Substitutions in a minibinder against a ribonuclease P protein

The target is the ribonuclease P protein component from an Actinomycetota bacterium.

Target sequence: MIGRLQRRSDFTRLTEEGTYVRFGGLWCRMIADSHLEQPQVGYAIGRSFGGAVQRNRMRRRLRVLLHTHADQLRPGLYLVGAQTSLLTASPADLGRAVDGLLHGITKHYE

Starting binder sequence: DPRIRRALEELRRKEREGRLRTADDYFEVIGGHNPFILFLATADLLERRRGRKVTLDEVREEVIRILPNPGQREYFERAFRENDGFFELYLSQ

Predicted complex (target, then binder):
């Protein structure tokens, strides 16, 4: 199960302690924390990415893909963003980017 | 506890005490020109001051107002553009 980043203190913690993972135009800032009940995810898709419709679409696409692979994420804090090169990404291209990002994230667990 | 959280608490205390008036007052606490700490602290203080949520642009304008020179402003502006998704998400909380 995946929750949402909601506490401002968690954003502060990610800024100071977070580990950066990058793949295929996606990035993630993360902290694994076994004291949390589940992964807490935020989608940092800002105005620099595109217009409101494009941003909402990208957030939905990323949310679906991460929920599909939720069993690969340990409890913790995760902030996920996307470079503008992904505005025109096909479903297959975005799927590969998420797969690569998850691979990079899970390597930090070992 | 992380340094950022302590900095934010100290900045709030200085504001309550009327000791947060110049850029140097901010820098005494945050130890430099970290654009993330500066944005987060300014956002929290503006919300208290105005009694409402604030926008990305409101926070940006206030940070620019307190920075003393064009070089610092340009550095902050670059970080702001590159991280607007993070800052917008923070403000929505």
């Amino acid at each position: 199960m995946i929750g949402r980043l909601q506490r401002r203190s968690d954003f502060t913690r990610l800024t100071e302690e977070g580990t950066y993972v990058r793949f295929g135009g996606l990035w993630c800032r993360m902290i694994a924390d076994s004291h949390l009940e589940q992964p807490q995810v935020g989608y940092a898709i800002g105005r620099s990415f595109g217009g409101a419709v494009q941003r909402n679409r990208m957030r939905r696409r990323l949310r679906v893909l991460l929920h599909t692979h939720a069993d690969q994420l340990r409890p913790g804090l995760y902030l996920v963003g996307a470079q503008t090169s992904l505005l025109t990404a096909s479903p297959a291209d975005l799927g590969r980017a998420v797969d690569g990002l998850l691979h990079g994230i899970t390597k930090h667990y070992e | 506890d992380p340094r950022i959280r302590r900095a934010l608490e100290e900045l709030r205390r200085k504001e309550r005490e009327g000791r947060l008036r110049t850029a140097d007052d901010y820098f005494e606490v945050i130890g430099g020109h970290n654009p993330f700490i500066l944005f987060l602290a300014t956002a929290d203080l503006l919300e208290r001051r105005r009694g409402r949520k604030v926008t990305l642009d409101e926070v940006r304008e206030e940070v620019i107002r307190i920075l003393p020179n064009p070089g610092q402003r340009e550095y902050f502006e670059r970080a702001f553009r590159e991280n607007d998704g993070f800052f917008e998400l923070y403000l929505s909380q």

Every structure and outcome here is a computed prediction, with no measurement of binding behind it.

Q: Step 1 makes Y90A in helix 5 of the starting binder. What does shrinking this side chain do?

A: The modelled interface deteriorates. Y90 lies against the target's R8 and F11, and its backbone hydrogen-bonds to R8. Alanine keeps that bond and the F11 contact but no longer packs against R8, suggesting that the ring provides useful cover. Elsewhere, the binder's I37 and L40 gain contacts while its I4 loses some. The starting design remains the running best.

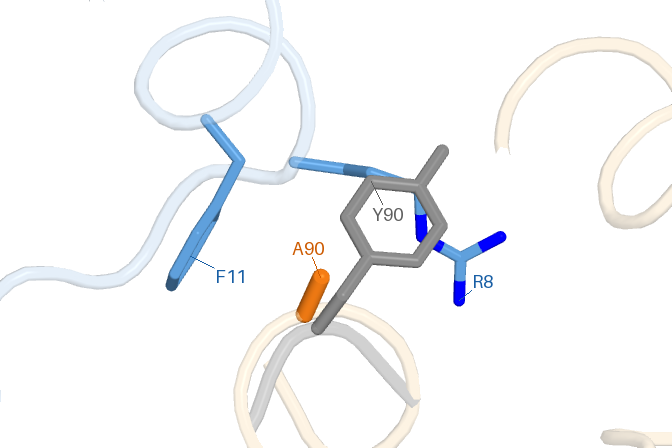
Y90A beside target R8 and F11, with the old side chain gray, the new one orange and target residues blue. Dashes in these pictures mark polar contacts in a single prediction; only those that persist from model to model count as bonds in the text.

Q: Step 2 tries Y90K. How does lysine fare in the same place?

A: The modelled interface deteriorates sharply. The variant cannot be placed reliably on the target, so there are no new contacts to interpret. Plausibly, losing the ring is compounded by bringing a positive charge close to the target's R8.

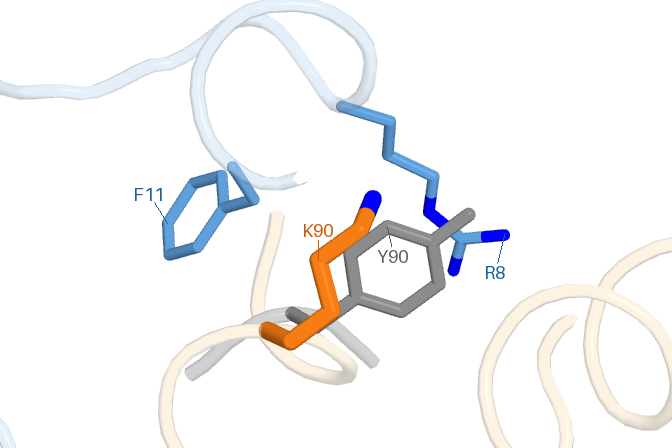
Y90K laid onto the earlier design's pose, with target R8 and F11.

Q: Step 3 makes L40F in binder helix 3. What does an aromatic ring do here?

A: It improves the modelled interface. L40 only grazes the target's T12, whereas phenylalanine rests against both T12 and F11, probably filling space that leucine leaves open. Among the shifts elsewhere, the binder's R3 gains a salt bridge to target E16, while its I4 and D84 each give up a hydrogen bond. L40F is carried forward in the running best.

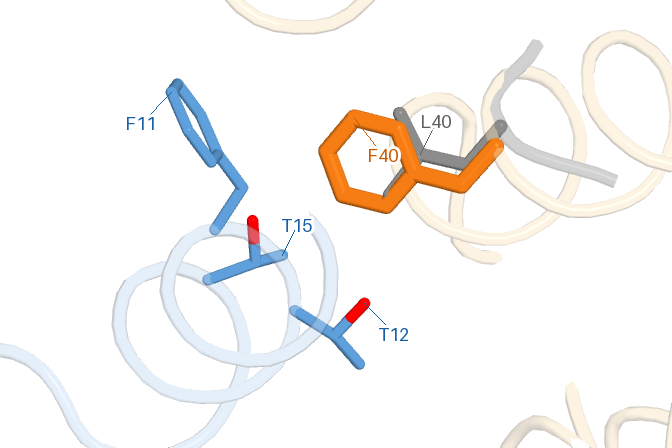
L40F with target F11, T12 and T15.

Q: Step 4 adds a hydroxyl in binder helix 5 with F86Y. What follows?

A: The modelled interface deteriorates. F86 sits against the target's nonpolar F11 and L79. Tyrosine keeps both, reaches R29, and hydrogen-bonds to T15 and the backbone of F11 and T15, while the binder's R3 loses its salt bridge. The new bonds may not repay the cost of taking a hydroxyl out of water.

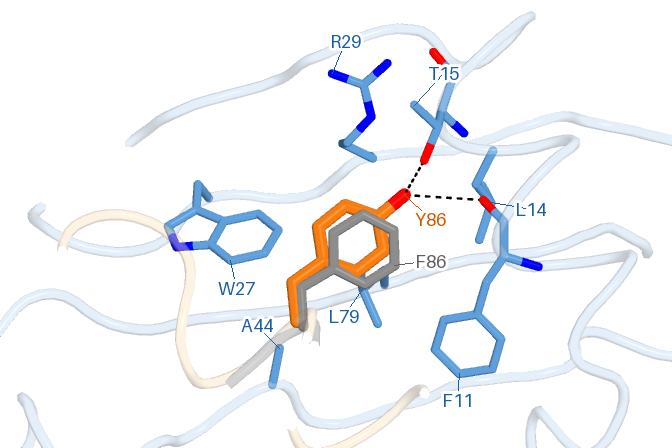
F86Y among target F11, L14, T15, W27, R29, A44 and L79.

Q: Step 5 tries F86W. How does a larger ring compare?

A: Against the running best, the modelled interface deteriorates. Tryptophan retains the target's F11 and L79 and extends to L14, T15, W27 and R29. Broader contact does not account for a poorer result, but both replacements are larger and more polar than phenylalanine, which may already suit this space.

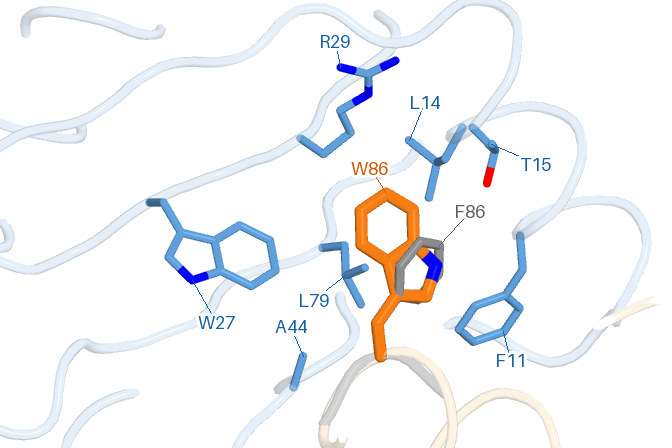
F86W among target F11, L14, T15, W27, R29, A44 and L79.

Q: Step 6 makes F40I. What happens with a branched aliphatic side chain?

A: The modelled interface stays about the same. Isoleucine holds the target's T12 but misses F11. The binder's I4 regains a backbone hydrogen bond to target E16, and its D44 loses a salt bridge to R8. A ring is apparently not essential here, though the running best keeps F40.

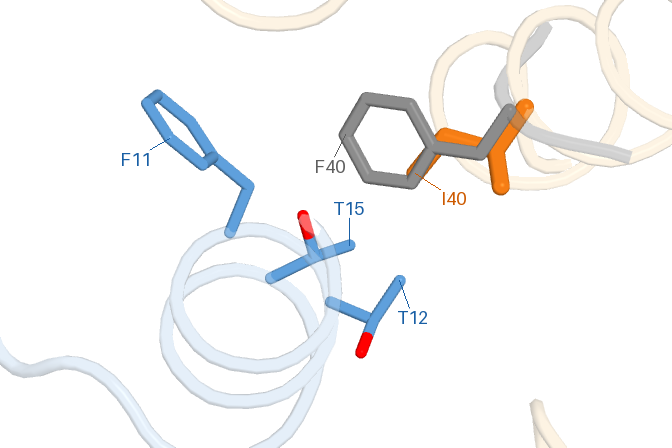
F40I with target F11, T12 and T15.

Q: Step 7 lengthens an acid in binder helix 4 with D57E. What is the effect?

A: The modelled interface deteriorates. D57 forms a salt bridge with the target's R47, while glutamate makes no lasting contact with the target. The charge is unchanged, so the extra methylene probably leaves the carboxylate poorly placed or too mobile.

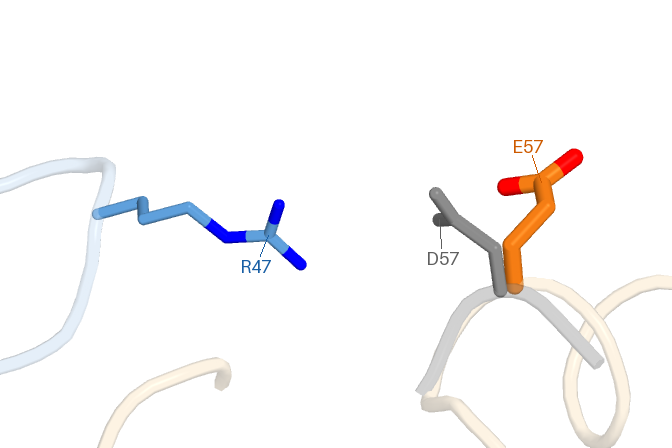
D57E with target R47.

Q: Step 8 makes D84L in binder helix 5. How does a nonpolar replacement do?

A: With leucine, the modelled interface deteriorates. D84 nestles against the target's G46 and S48, hydrogen-bonding to both the side chain and backbone of S48. Leucine only leans on R47. Its side chain cannot accept hydrogen bonds, which likely matters where a target loop runs into a helix and exposes polar groups.

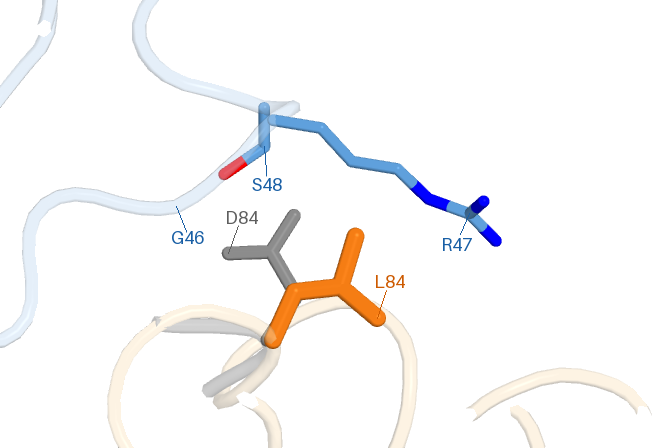
D84L with target G46, R47 and S48.

Q: Step 9 brings F36M to binder helix 3. What comes of a flexible side chain?

A: The modelled interface deteriorates. Both residues contact the target's T15, and the binder's D84 stops packing against S48. These small differences explain little, though a rigid ring may cover T15 better than methionine does.

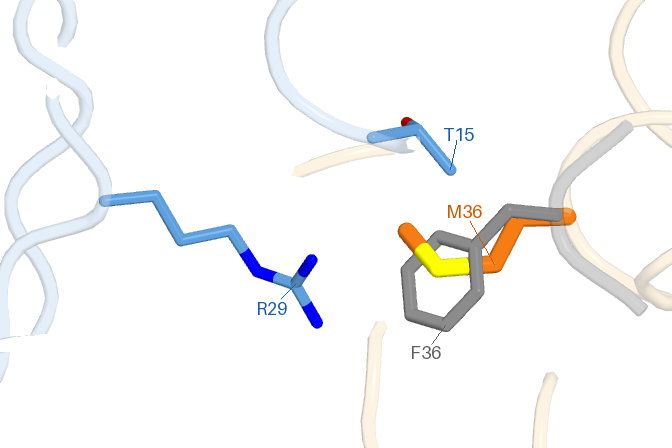
F36M with target T15 and R29.

Q: Step 10 makes G85V in binder helix 5. What does adding a side chain do?

A: It causes the modelled interface to deteriorate greatly. G85 just brushes the target's A44, I45 and G46. Valine presses against that loop, and the neighbouring binder residue D84 loses its G46 contact and its hydrogen bonds to S48. The added bulk seems to prop the helix away from the loop.

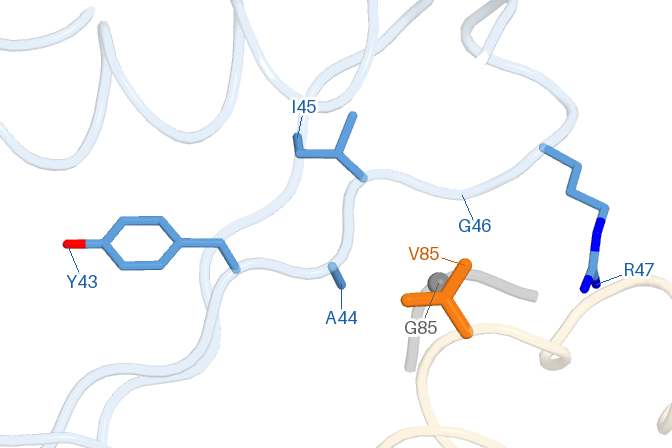
G85V with target Y43, A44, I45, G46 and R47.

Q: Step 11 tries F36Y. How does the hydroxyl affect this position?

A: The modelled interface deteriorates. Tyrosine contacts the target's T15 as phenylalanine does, and gains no hydrogen bond to the target. The contacts leave the result unexplained, but neither substitution tried here matches F36.

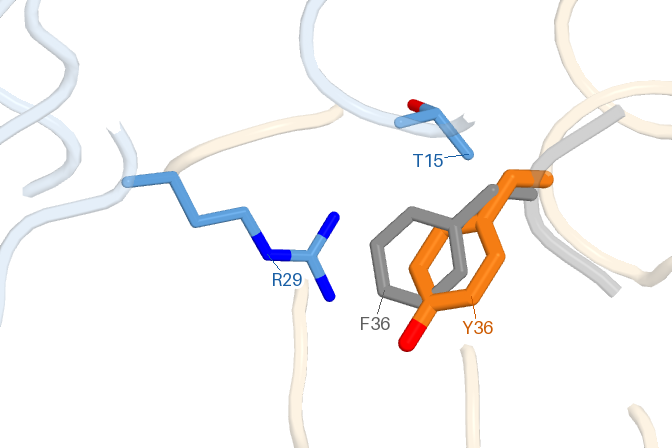
F36Y with target T15 and R29.

Q: Step 12 introduces a charge with G85E. How does it fare?

A: The modelled interface deteriorates severely. Glutamate meets the target's I45 and forms a salt bridge with R59. The binder's D84 gains a hydrogen bond to the backbone of R47 but loses its packing and side-chain bond with S48. Valine and glutamate both disturb D84, which suggests that position 85 has little room for a side chain.

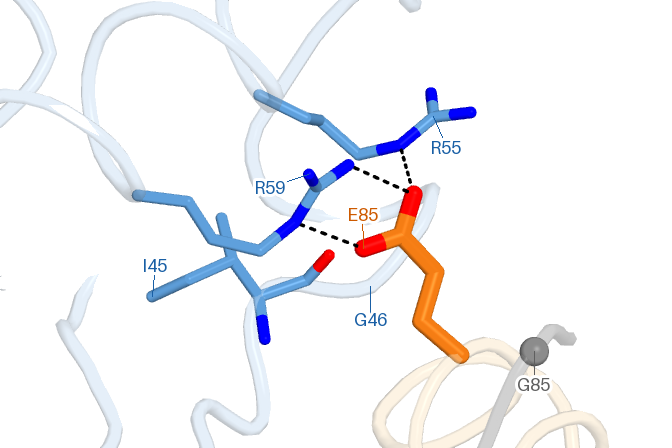
G85E with target I45, G46, R55 and R59, the old binder laid onto the new pose.

Q: Step 13 removes a charge from binder helix 3 with E47Q. What results?

A: The modelled interface deteriorates by a wide margin. The binder's E47 forms a salt bridge with the target's R8, and glutamine replaces it with a neutral hydrogen bond. Since the side chains are nearly the same shape, the negative charge is probably what counts.

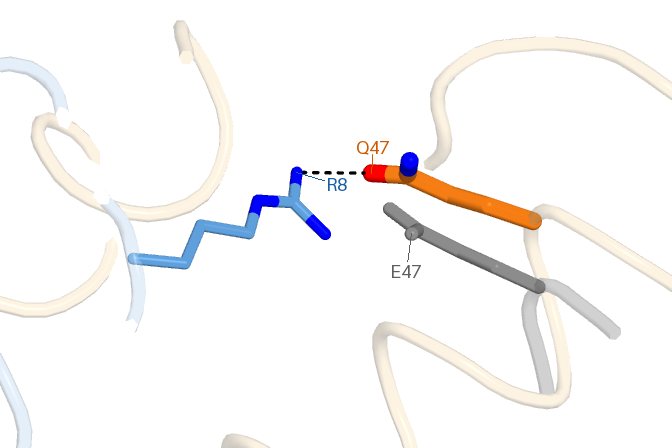
E47Q with target R8.

Q: Step 14 makes F40H. How does a polar ring compare?

A: The modelled interface deteriorates. Histidine keeps the target's T12 and hydrogen-bonds to T15, but loses F11, and the binder's D44 loses its salt bridge to R8. Isoleucine incurs the same losses with little net change, so histidine's polarity is the likelier cause.

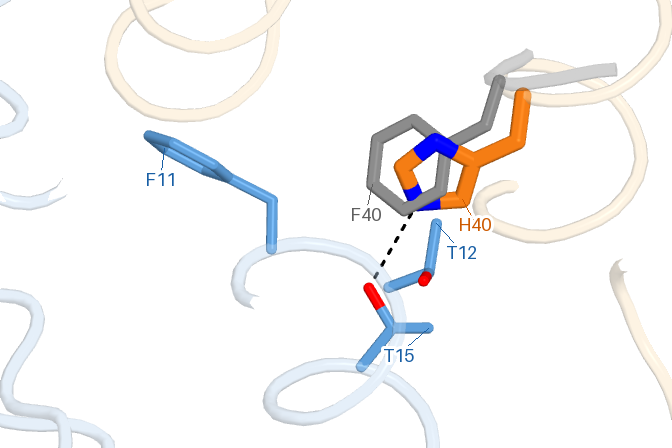
F40H with target F11, T12 and T15.

Q: Step 15 makes E88Y in binder helix 5. What does exchanging an acid for a ring do?

A: The modelled interface deteriorates markedly. E88 only skims the target's G46 and R47, and tyrosine finds no stable contact. The binder's D84 also shifts from S48 toward R47. Even with little direct contact, an acid may help through its attraction to the nearby arginine.

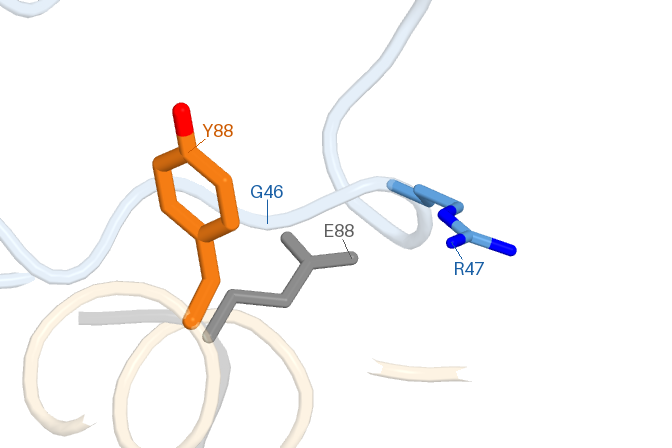
E88Y with target G46 and R47.

Q: Step 16 enlarges a nonpolar residue in binder helix 5 with L89F. What happens?

A: The modelled interface deteriorates steeply. L89 fits against the target's F11 and the strand residue G42. Phenylalanine keeps these and adds L5, Y43, A44 and L79. The binder's I37 and F86 gain contacts too, while its D84 stops packing against S48. The ring may overfill the site and shift the binder, although the contacts alone do not explain so large a setback.

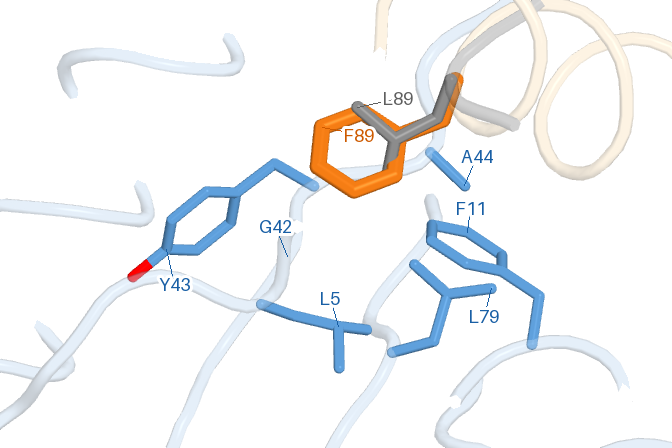
L89F among target L5, F11, G42, Y43, A44 and L79.

Q: Step 17 makes P2G in the loop at the binder's N-terminus. What is the effect?

A: The modelled interface improves. P2 has no persistent target contact, and glycine only lightly meets the target's E16. The binder's R3 trades its salt bridge to E16 for a backbone hydrogen bond, and its D44 loses the salt bridge to R8. A freer backbone may let the start of helix 1 settle against E16, but the contacts give no clear explanation. P2G is carried forward.

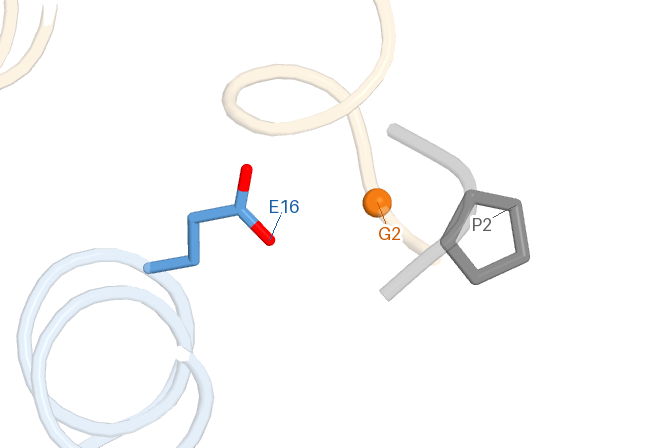
P2G with target E16, the old binder laid onto the new pose.

The best design overall carries P2G/L40F. Its modelled interface is greatly improved over the start and is predicted with confidence. In this model, the binder's F40 lies against target T12 and T15, and its E88 forms a salt bridge and a hydrogen bond with R47.

Final binder sequence: DGRIRRALEELRRKEREGRLRTADDYFEVIGGHNPFILFFATADLLERRRGRKVTLDEVREEVIRILPNPGQREYFERAFRENDGFFELYLSQ

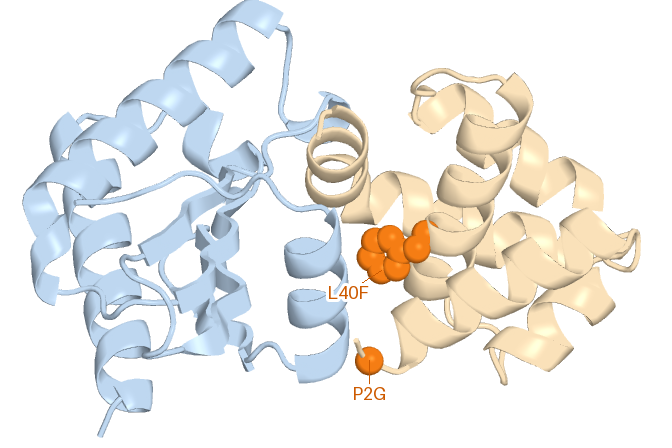
The whole final complex, with the target pale blue, the binder pale orange and the side chains that differ from the start as orange spheres.

The predictions favor well-fitted nonpolar cover over the target's F11, T12, T15 and L79. On the binder, that means phenylalanine at 36 and 86, phenylalanine or isoleucine at 40, leucine at 89, and tyrosine at 90, where it also covers target R8. They favor acids facing the target's arginines, with binder E47 at R8 and binder D57 and E88 near R47. Binder D84 supplies hydrogen bonds to target S48, and glycine at 85 appears to leave it room to do so. Glycine is also preferred to proline at position 2, near target E16.

The changes to avoid, by these predictions, are larger rings at 86 or 89, added bulk at 85, polar rings at 36 or 40, methionine at 36, alanine or lysine at 90, a longer acid at 57, and loss of the acids at 47, 84 or 88. On this target, extra contacts often accompany a poorer modelled interface, so the size and chemistry of each side chain are the better guide.